Student: The target is a DUF4065 domain-containing protein from Hyphomicrobiales: MYEARKICNFLLANYDAVEFDITNLRINKLLYFIQVGALRQTPEGIIRNHFEAWQFGPVIRPVFDAFKGYKDAPIKAPAEYLDYASGRTIPVPHDDIREDHQKIIRREFLNYSRFTTGQLVSLSHETNGPWDLVYKAYLADPTRSPRISNQIIRQHMIGENSSTVKH

The starting nanobody, numbered sequentially, is: QVQLVESGGGLVQAGGSLRLSCTASGYTDGILEEAWYRQAPGKERELVAAILDGSYTQYADSVKGRFTISRDNTKNTVSLQMDSLKPEDTAVYYCNAFVWDDSGDESRGFWGQGTQVTVSS

In silico complex, binder last:
């Protein structure tokens, strides 16, 4: 499993952010669907970070924070971290992602890039889906966790017998 | 902690307009999302409009084209301009903010006290 900013930087290195409208909100939705696709193939998926149920759909906080300066504009630079050895802020490396995981990432990215950002939010909001269950519980009791677990995702996706995608 | 204070509610005739404001104080740098919800008597609280990071917006279908959410970052104020008001818009309107702090804790939601909007026919 990879830290999510590594996957972001892989995507930004391989796809033009203006062409694909890769914004902060959009990349967080795409990461969610990448993880869903990975969870169909592996019990743990490929993303280490937790998703939170926000009003605008599933979000990974470190990813959102890394790109919040872009607002709604396409992301123009990779996520960075402080490298203690050099004392500099440098890009999160992405060259160690396994080839079989790269195939999953590319497939899910291209598949879901067909949708607008608003459509991706709506897809993530599916009635009784992972986001919906967590978010409704949170609205009823704000002391509840906003985290969307891999277990909730797997249980929902394994239970699905329909290929219909809501727009 | 974030504190939210709504204002701008009141009584208005159908077809009229109101502007709601919600001013945030406290740890406002951690605000991620802001929204307006409403609750009519005997109904569940429902989303009216939401804004993420001052730019992306979402509206309930029943208010699209009539309501506009906006944010003033310098005043930490989120506003809801409500035009072409209908009696069915009568409700208590609540400001909501979803906030992250740097402690590494989970994000948390905060609510205002609510402001009454009444639209007479």
């Amino acid at each position: 499993m990879y830290e999510a900013r590594k996957i972001c930087n892989f995507l930004l290195a391989n796809y033009d952010a203006v062409e694909f409208d890769i914004t902060n909100l959009r990349i967080n939705k795409l990461l969610y669907f990448i993880q869903v696709g990975a969870l169909r193939q592996t019990p743990e998926g490929i993303i280490r970070n937790h998703f939170e149920a926000w009003q605008f759909g599933p979000v990974i906080r470190p990813v959102f924070d890394a790109f919040k300066g872009y607002k709604d504009a396409p992301i123009k630079a990779p996520a960075e971290y402080l490298d203690y050895a050099s004392g500099r802020t440098i890009p999160v490396p992405h060259d160690d992602i396994r080839e079989d995981h790269q195939k999953i990432i590319r497939r899910e990215f291209l598949n879901y890039s067909r949708f607008t950002t608003g459509q991706l939010v709506s897809l993530s909001h599916e009635t009784n889906g992972p986001w919906d269950l967590v978010y409704k519980a949170y609205l009823a009791d704000p002391t509840r966790s906003p985290r969307i677990s891999n277990q909730i995702i797997r249980q929902h996706m394994i239970g699905e017998n329909s290929s219909t995608v809501k727009h | 902690q974030v504190q939210l204070v709504e204002s701008g509610g009141g009584l208005v005739q159908a077809g009229g307009s109101l502007r709601l404001s919600c001013t945030a104080s406290g740890y406002t740098d951690g605000i991620l999302e802001e929204a307006w919800y409403r609750q009519a008597p005997g109904k569940e609280r429902e989303l009216v409009a939401a804004i993420l990071d001052g730019s992306y917006t979402q509206y309930a279908d029943s208010v699209k084209g009539r309501f506009t959410i906006s944010r003033d970052n310098t005043k930490n104020t989120v506003s809801l301009q409500m035009d072409s008001l209908k009696p069915e818009d009568t409700a208590v309107y609540y400001c909501n903010a979803f906030v992250w702090d740097d402690s590494g804790d989970e994000s948390r939601g905060f609510w205002g006290q609510g402001t009454q909007v009444t639209v007479s026919s």

Tutor: Every structure and effect here comes from computational prediction, not measurement.

Student: The first trial is L32→I in the binder's CDR1, where leucine rests against target W54 and F64. Any predicted binding penalty?

Tutor: None, and no bonus either, so leucine stays. Isoleucine keeps W54 but loses F64, and binder S107 drops a backbone hydrogen bond to target E52, apparently at little cost.

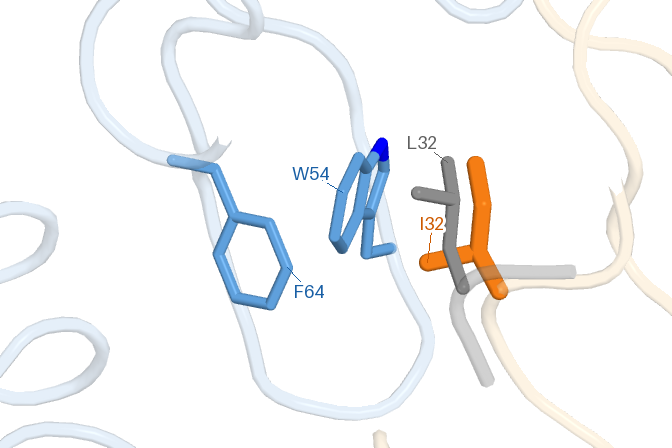
L32→I beside target W54 and F64, with the old side chain gray, the new orange and the target blue. The close-ups each come from a single predicted structure, whose polar contacts are dashed; the description keeps to bonds found in a majority of the models.

Student: Next is S55→H + Y56→R + S107→E. In CDR2, S55 touches target D72, and Y56 touches target L25 and F56; in CDR3, S107 hydrogen-bonds to target E52. Any predicted benefit?

Tutor: None. It's a large liability, leaving no reliable pose. Glutamate might repel target E52, but the three substitutions can't be separated.

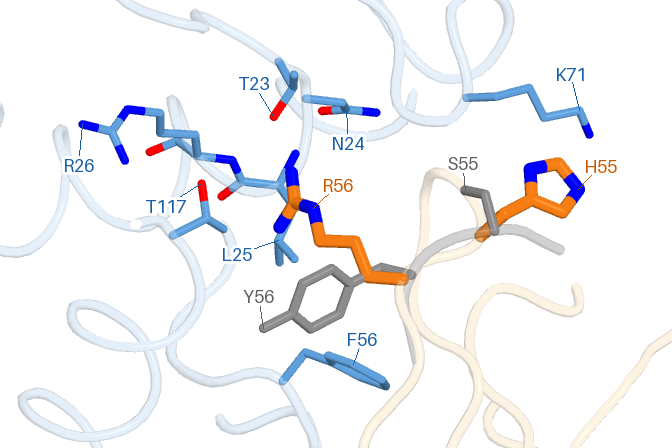
S55→H + Y56→R overlaid on the earlier pose, near target L25, F56 and K71.

Student: Binder G109, in CDR3, hydrogen-bonds through its backbone to target Y138. Is the G109→Y variant predicted to bind worse than the working design?

Tutor: Yes, far worse, with no dependable placement. A rigid aromatic ring may not fit where glycine sits.

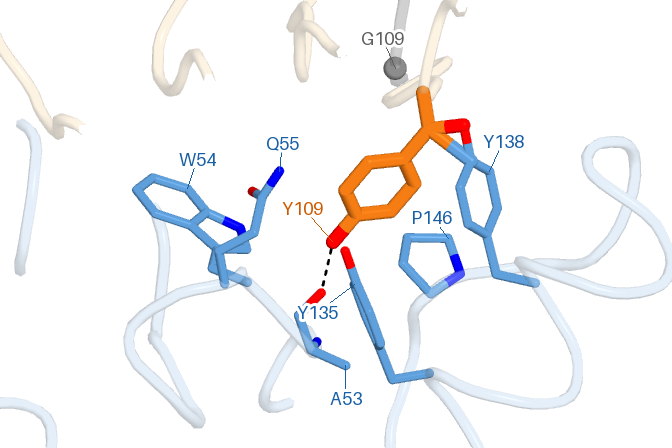
G109→Y near target W54, Y135 and Y138.

Student: Back to the binder leucine against target W54 and F64: is L32→Y a predicted gain-of-affinity substitution?

Tutor: Yes, modelled affinity improves greatly, and this becomes the working design. Tyrosine keeps both contacts, reaches target R61 and D65, and hydrogen-bonds to D65. Its ring probably suits the aromatic patch while its hydroxyl serves the polar edge.

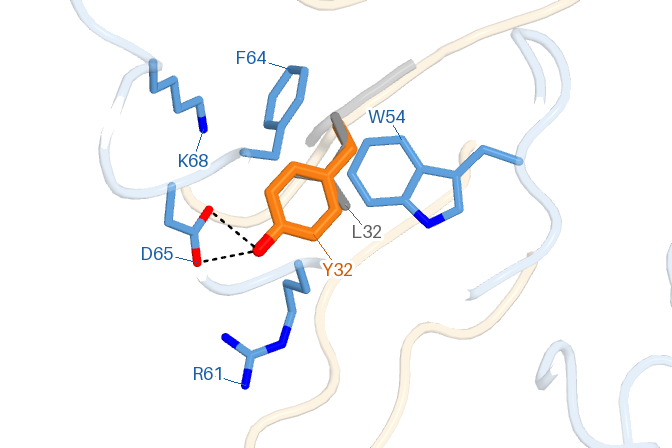
L32→Y among target W54, R61, F64 and D65.

Student: Binder S107 bonds to target E52 through both backbone and side chain. Any predicted penalty from S107→Y?

Tutor: Yes, a heavy one, and the pose becomes uncertain. Tyrosine is probably too bulky for this close approach.

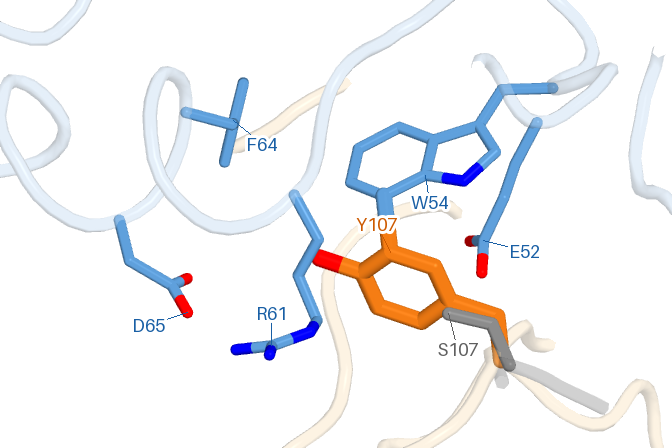
S107→Y near target E52, W54 and R61.

Student: Consider Q58→Y + E106→T + S107→I. Binder Q58 hydrogen-bonds to target Q55 and touches target F56; binder E106 engages target S145, P146 and R147; S107 holds target E52. Any computed benefit?

Tutor: None. It's a severe liability, with no credible pose. Crowding at 107 is plausible again, though not isolated.

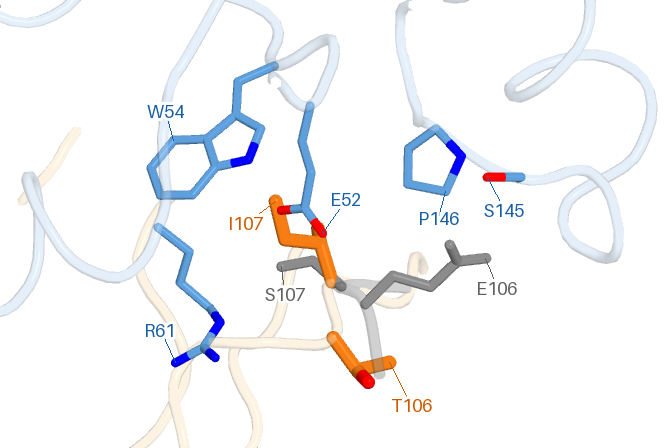
E106→T + S107→I overlaid on the earlier pose, near target E52, S145 and P146.

Student: Now Y32→W + L52→M + G109→H. Y32 covers target W54, R61, F64 and D65; CDR2's L52 meets target L25, W54, F56 and F64; G109 bonds to target Y138. Is predicted binding worse?

Tutor: Yes, much worse, and no trustworthy complex emerges. Losing tyrosine's hydroxyl or putting another ring at 109 could each contribute.

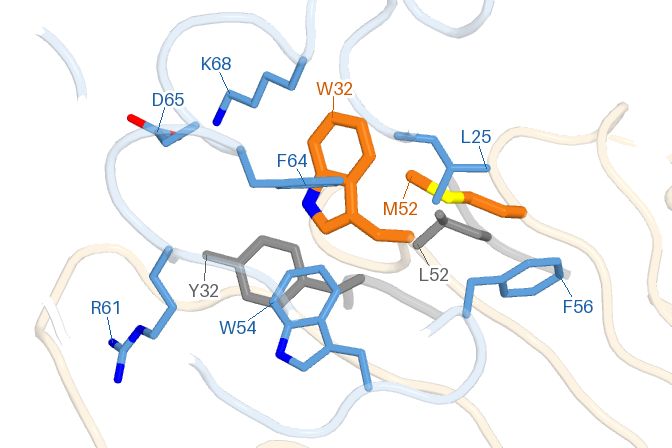
Y32→W + L52→M near target W54, F56, F64 and D65.

Student: Take L52→D + Y56→H + F98→V. L52 sits in that hydrophobic patch; Y56 contacts target T23, L25, F56 and D72; CDR3's F98 touches target W54, Y138 and P146. Does modelled affinity rise?

Tutor: No, it falls sharply. On the target, aspartate retains only F56, histidine L25 and D72, and valine W54. Placing a charge against the hydrophobic patch is a likely cost, although all three lose contacts.

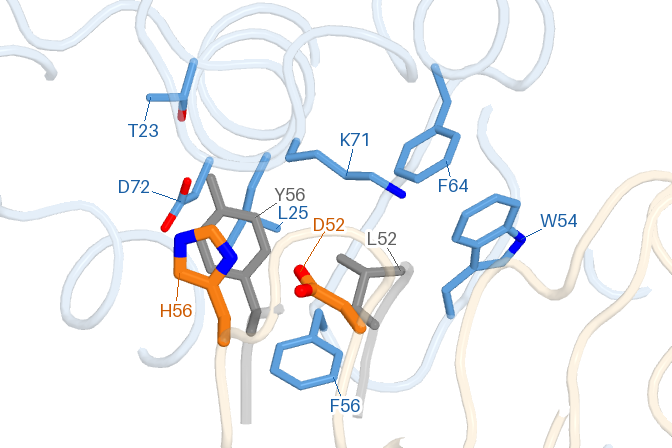
L52→D + Y56→H near target L25, W54, F56 and F64.

Student: Binder G104, in CDR3, has no persistent target contact. Any predicted penalty from G104→R?

Tutor: None; it's a bonus, and the working design adopts it. Arginine hydrogen-bonds to the backbone of target T143, presumably because it is long enough to span the gap.

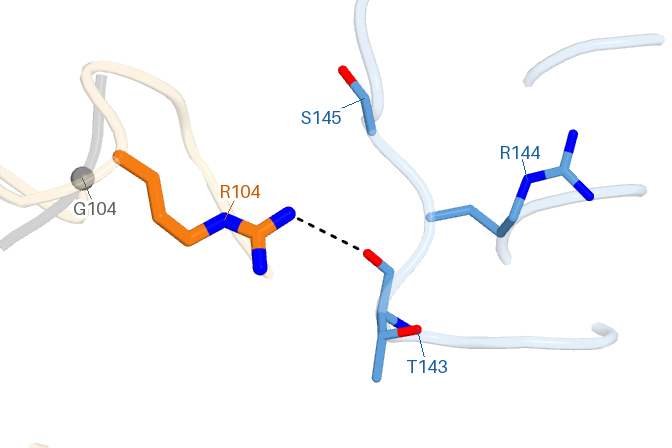
G104→R beside target T143, R144 and S145.

Student: Binder G54, in CDR2, also lacks a lasting contact. Any expected benefit from G54→I?

Tutor: None. It's a liability. Isoleucine finds no partner, and neighbouring binder D53 loses target F64. The loop may need glycine's backbone freedom.

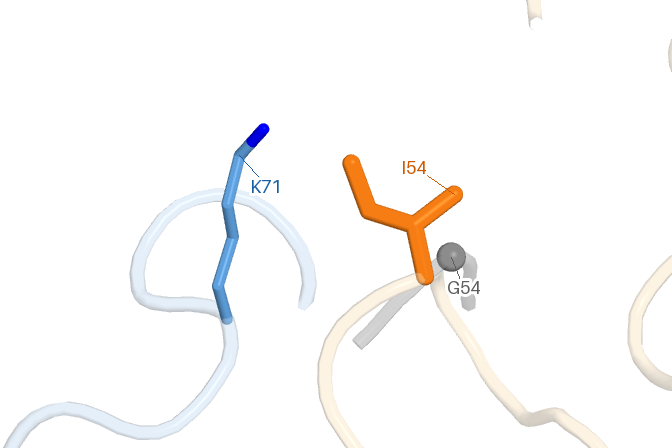
G54→I near target K71.

Student: Binder Y32 lies against target W54, R61, F64 and D65, hydrogen-bonding to the last. Is Y32→I predicted to bind worse?

Tutor: Yes, it is worse. Isoleucine keeps only W54 and R61, and binder R104 loses its bond. Binder Y56 gains bonds to the backbone of target L25 and K71, but these apparently can't replace tyrosine's reach.

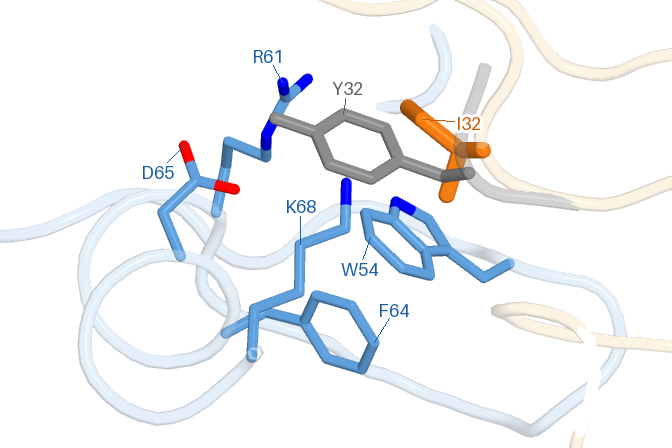
Y32→I among target W54, R61, F64 and D65.

Student: Next, E33→W + L52→V + S107→H. CDR1's E33 touches target W54 and bonds to the backbone of target Q55 and F56; L52 meets target W54, F56 and F64; S107 holds target E52. Is this a predicted affinity gain?

Tutor: No, it reduces modelled affinity greatly, leaving the pose unresolved. Tryptophan can't accept hydrogen bonds as glutamate does, and 107 grows again, but the blame can't be assigned.

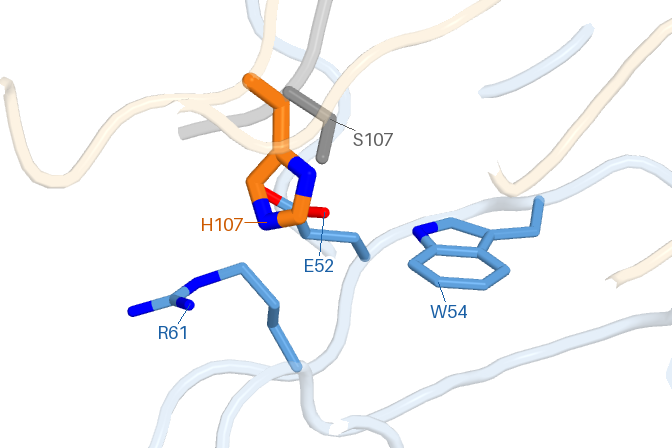
S107→H overlaid on the earlier pose, near target E52, W54 and R61.

Student: CDR2's Q58 hydrogen-bonds to target Q55 and leans on target F56. Any computed penalty from Q58→M?

Tutor: None; it's a bonus, and joins the working design. Methionine gives up the bond but packs against both residues, while binder E33 regains packing with target F56. A flexible nonpolar chain seems to suit that ring's surroundings.

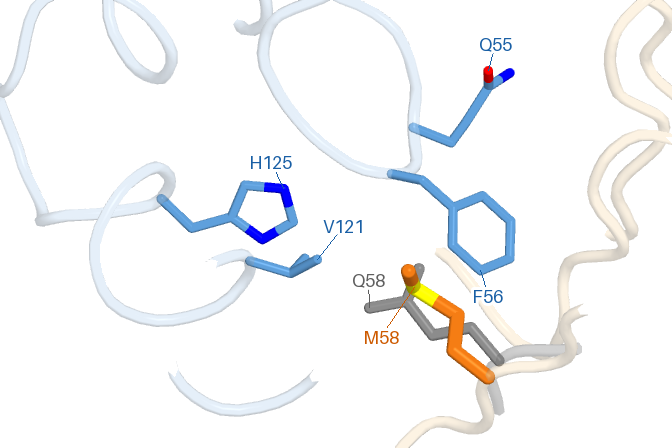
Q58→M beside target Q55 and F56.

Student: What about D53→L + Y56→F + G109→L? D53 touches target F64 and forms a salt bridge with target K71; Y56 bonds to target T23 and packs nearby; G109 bonds to target Y138. Any predicted benefit?

Tutor: No benefit, no harm, so none is kept. The salt bridge and T23 bond disappear, but L53 lies against target F64, K68 and K71. L109 keeps its backbone bond and packs against target Y138, while binder R108 gains bonds to target Y138 and P142. Gains may offset losses, and 109 evidently can accommodate more than glycine.

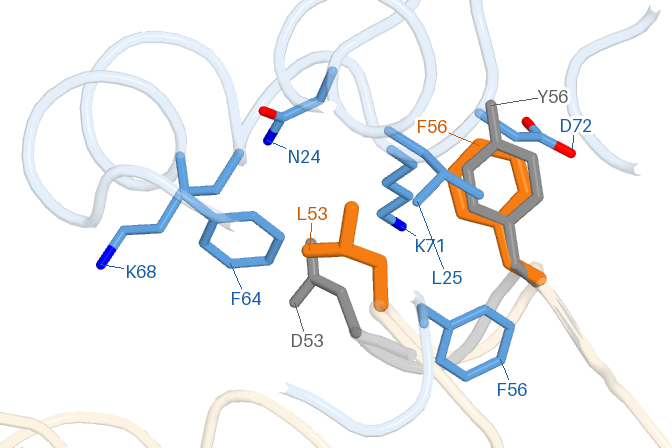
D53→L + Y56→F near target L25, F56, K71 and D72.

Student: G54→I comes up again, now with M58 present and the glycine still making no regular contact. Is predicted binding worse than the working design's?

Tutor: Yes, it is worse. Isoleucine again gains nothing, and binder D53 this time loses its backbone bond to target K71. Both results suggest a disturbed loop.

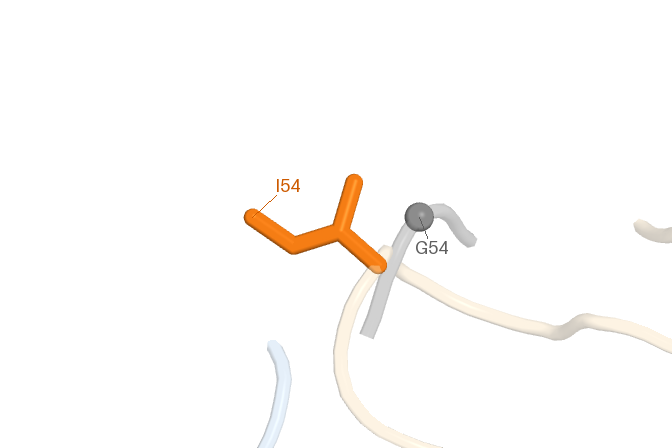
G54→I, with no target residue close enough to draw.

Student: Now F98→L + E106→T + S107→G. F98 touches target W54 and P146; E106 contacts target S145 and P146 and forms a salt bridge with target R147; S107 holds target E52. Does modelled affinity increase?

Tutor: Yes, it improves, and all three enter the working design. L98 keeps target W54, T106 hydrogen-bonds to target E52 and S145, and G107 retains the backbone bond to E52. Binder Y32 and Y56 gain hydrogen bonds too. Smaller side chains may let CDR3 settle better, though no single substitution earns the credit.

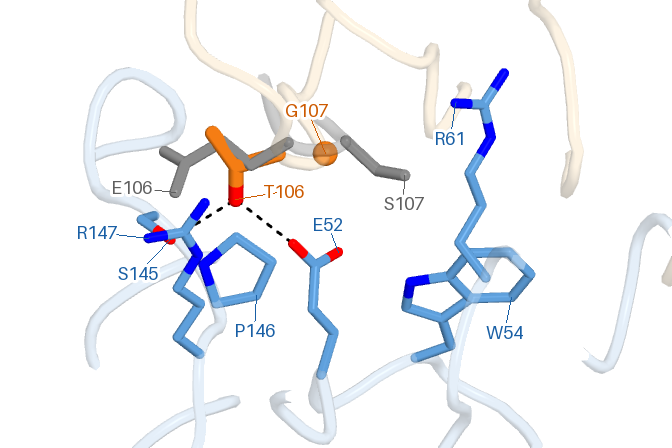
E106→T + S107→G near target E52, S145 and R147.

Student: Binder G107 bonds through its backbone to target E52. Any predicted penalty from G107→L?

Tutor: Yes, a large one. Leucine touches target W54 but loses that bond. Binder W100, R104 and T106 also lose contacts with target E52, T143 and S145, respectively, suggesting that bulk here displaces the loop.

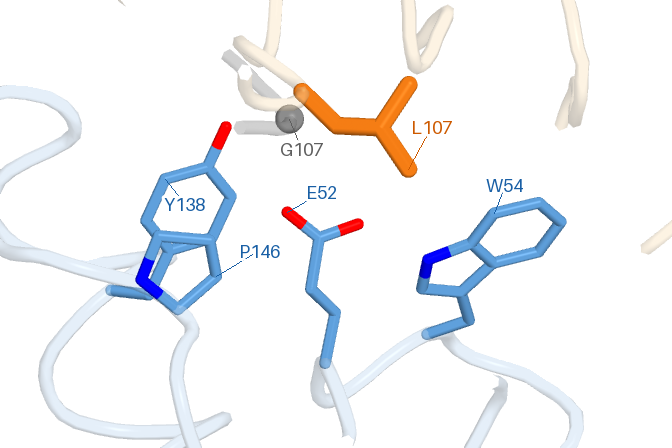
G107→L near target E52, W54, Y138 and P146.

Student: Which design comes out best?

Tutor: The one carrying L32→Y + Q58→M + F98→L + G104→R + E106→T + S107→G, predicted to bind far better than the start, with a confidently modelled interface: QVQLVESGGGLVQAGGSLRLSCTASGYTDGIYEEAWYRQAPGKERELVAAILDGSYTMYADSVKGRFTISRDNTKNTVSLQMDSLKPEDTAVYYCNALVWDDSRDTGRGFWGQGTQVTVSS

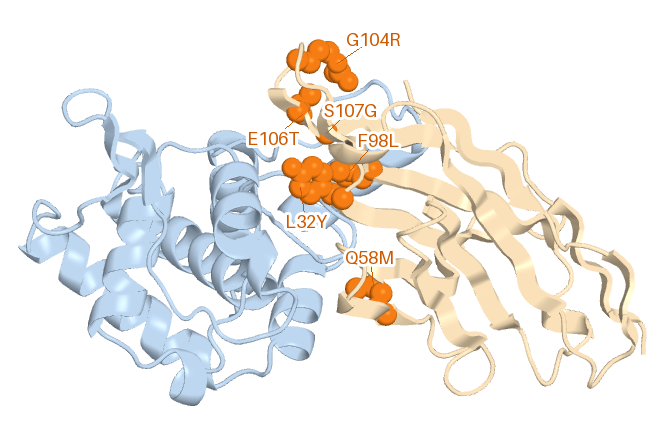
The whole final complex, target pale blue and binder pale orange, with side chains changed from the start as orange spheres.

Student: What does this target want from a binder?

Tutor: The predictions favor covering target W54, F56 and F64 with nonpolar surface: leucine at binder 52, methionine at 58, and tyrosine at 32, whose hydroxyl also reaches target R61 and D65. Binder E33 bonds to the backbone of target Q55 and F56, and Y56 packs beside target L25. Framework Y37 and W111 contact target L139, though neither is varied.

In CDR3, they favor arginine at 104 reaching target T143, and a small residue at 107 whose backbone bonds to target E52. Leucine at 98 and threonine at 106 do well together with glycine there.

They disfavor anything larger than serine at 107, isoleucine at 54 and tyrosine at 109. Charge at 52 and tryptophan at 33 look risky too, though each appears only alongside other substitutions.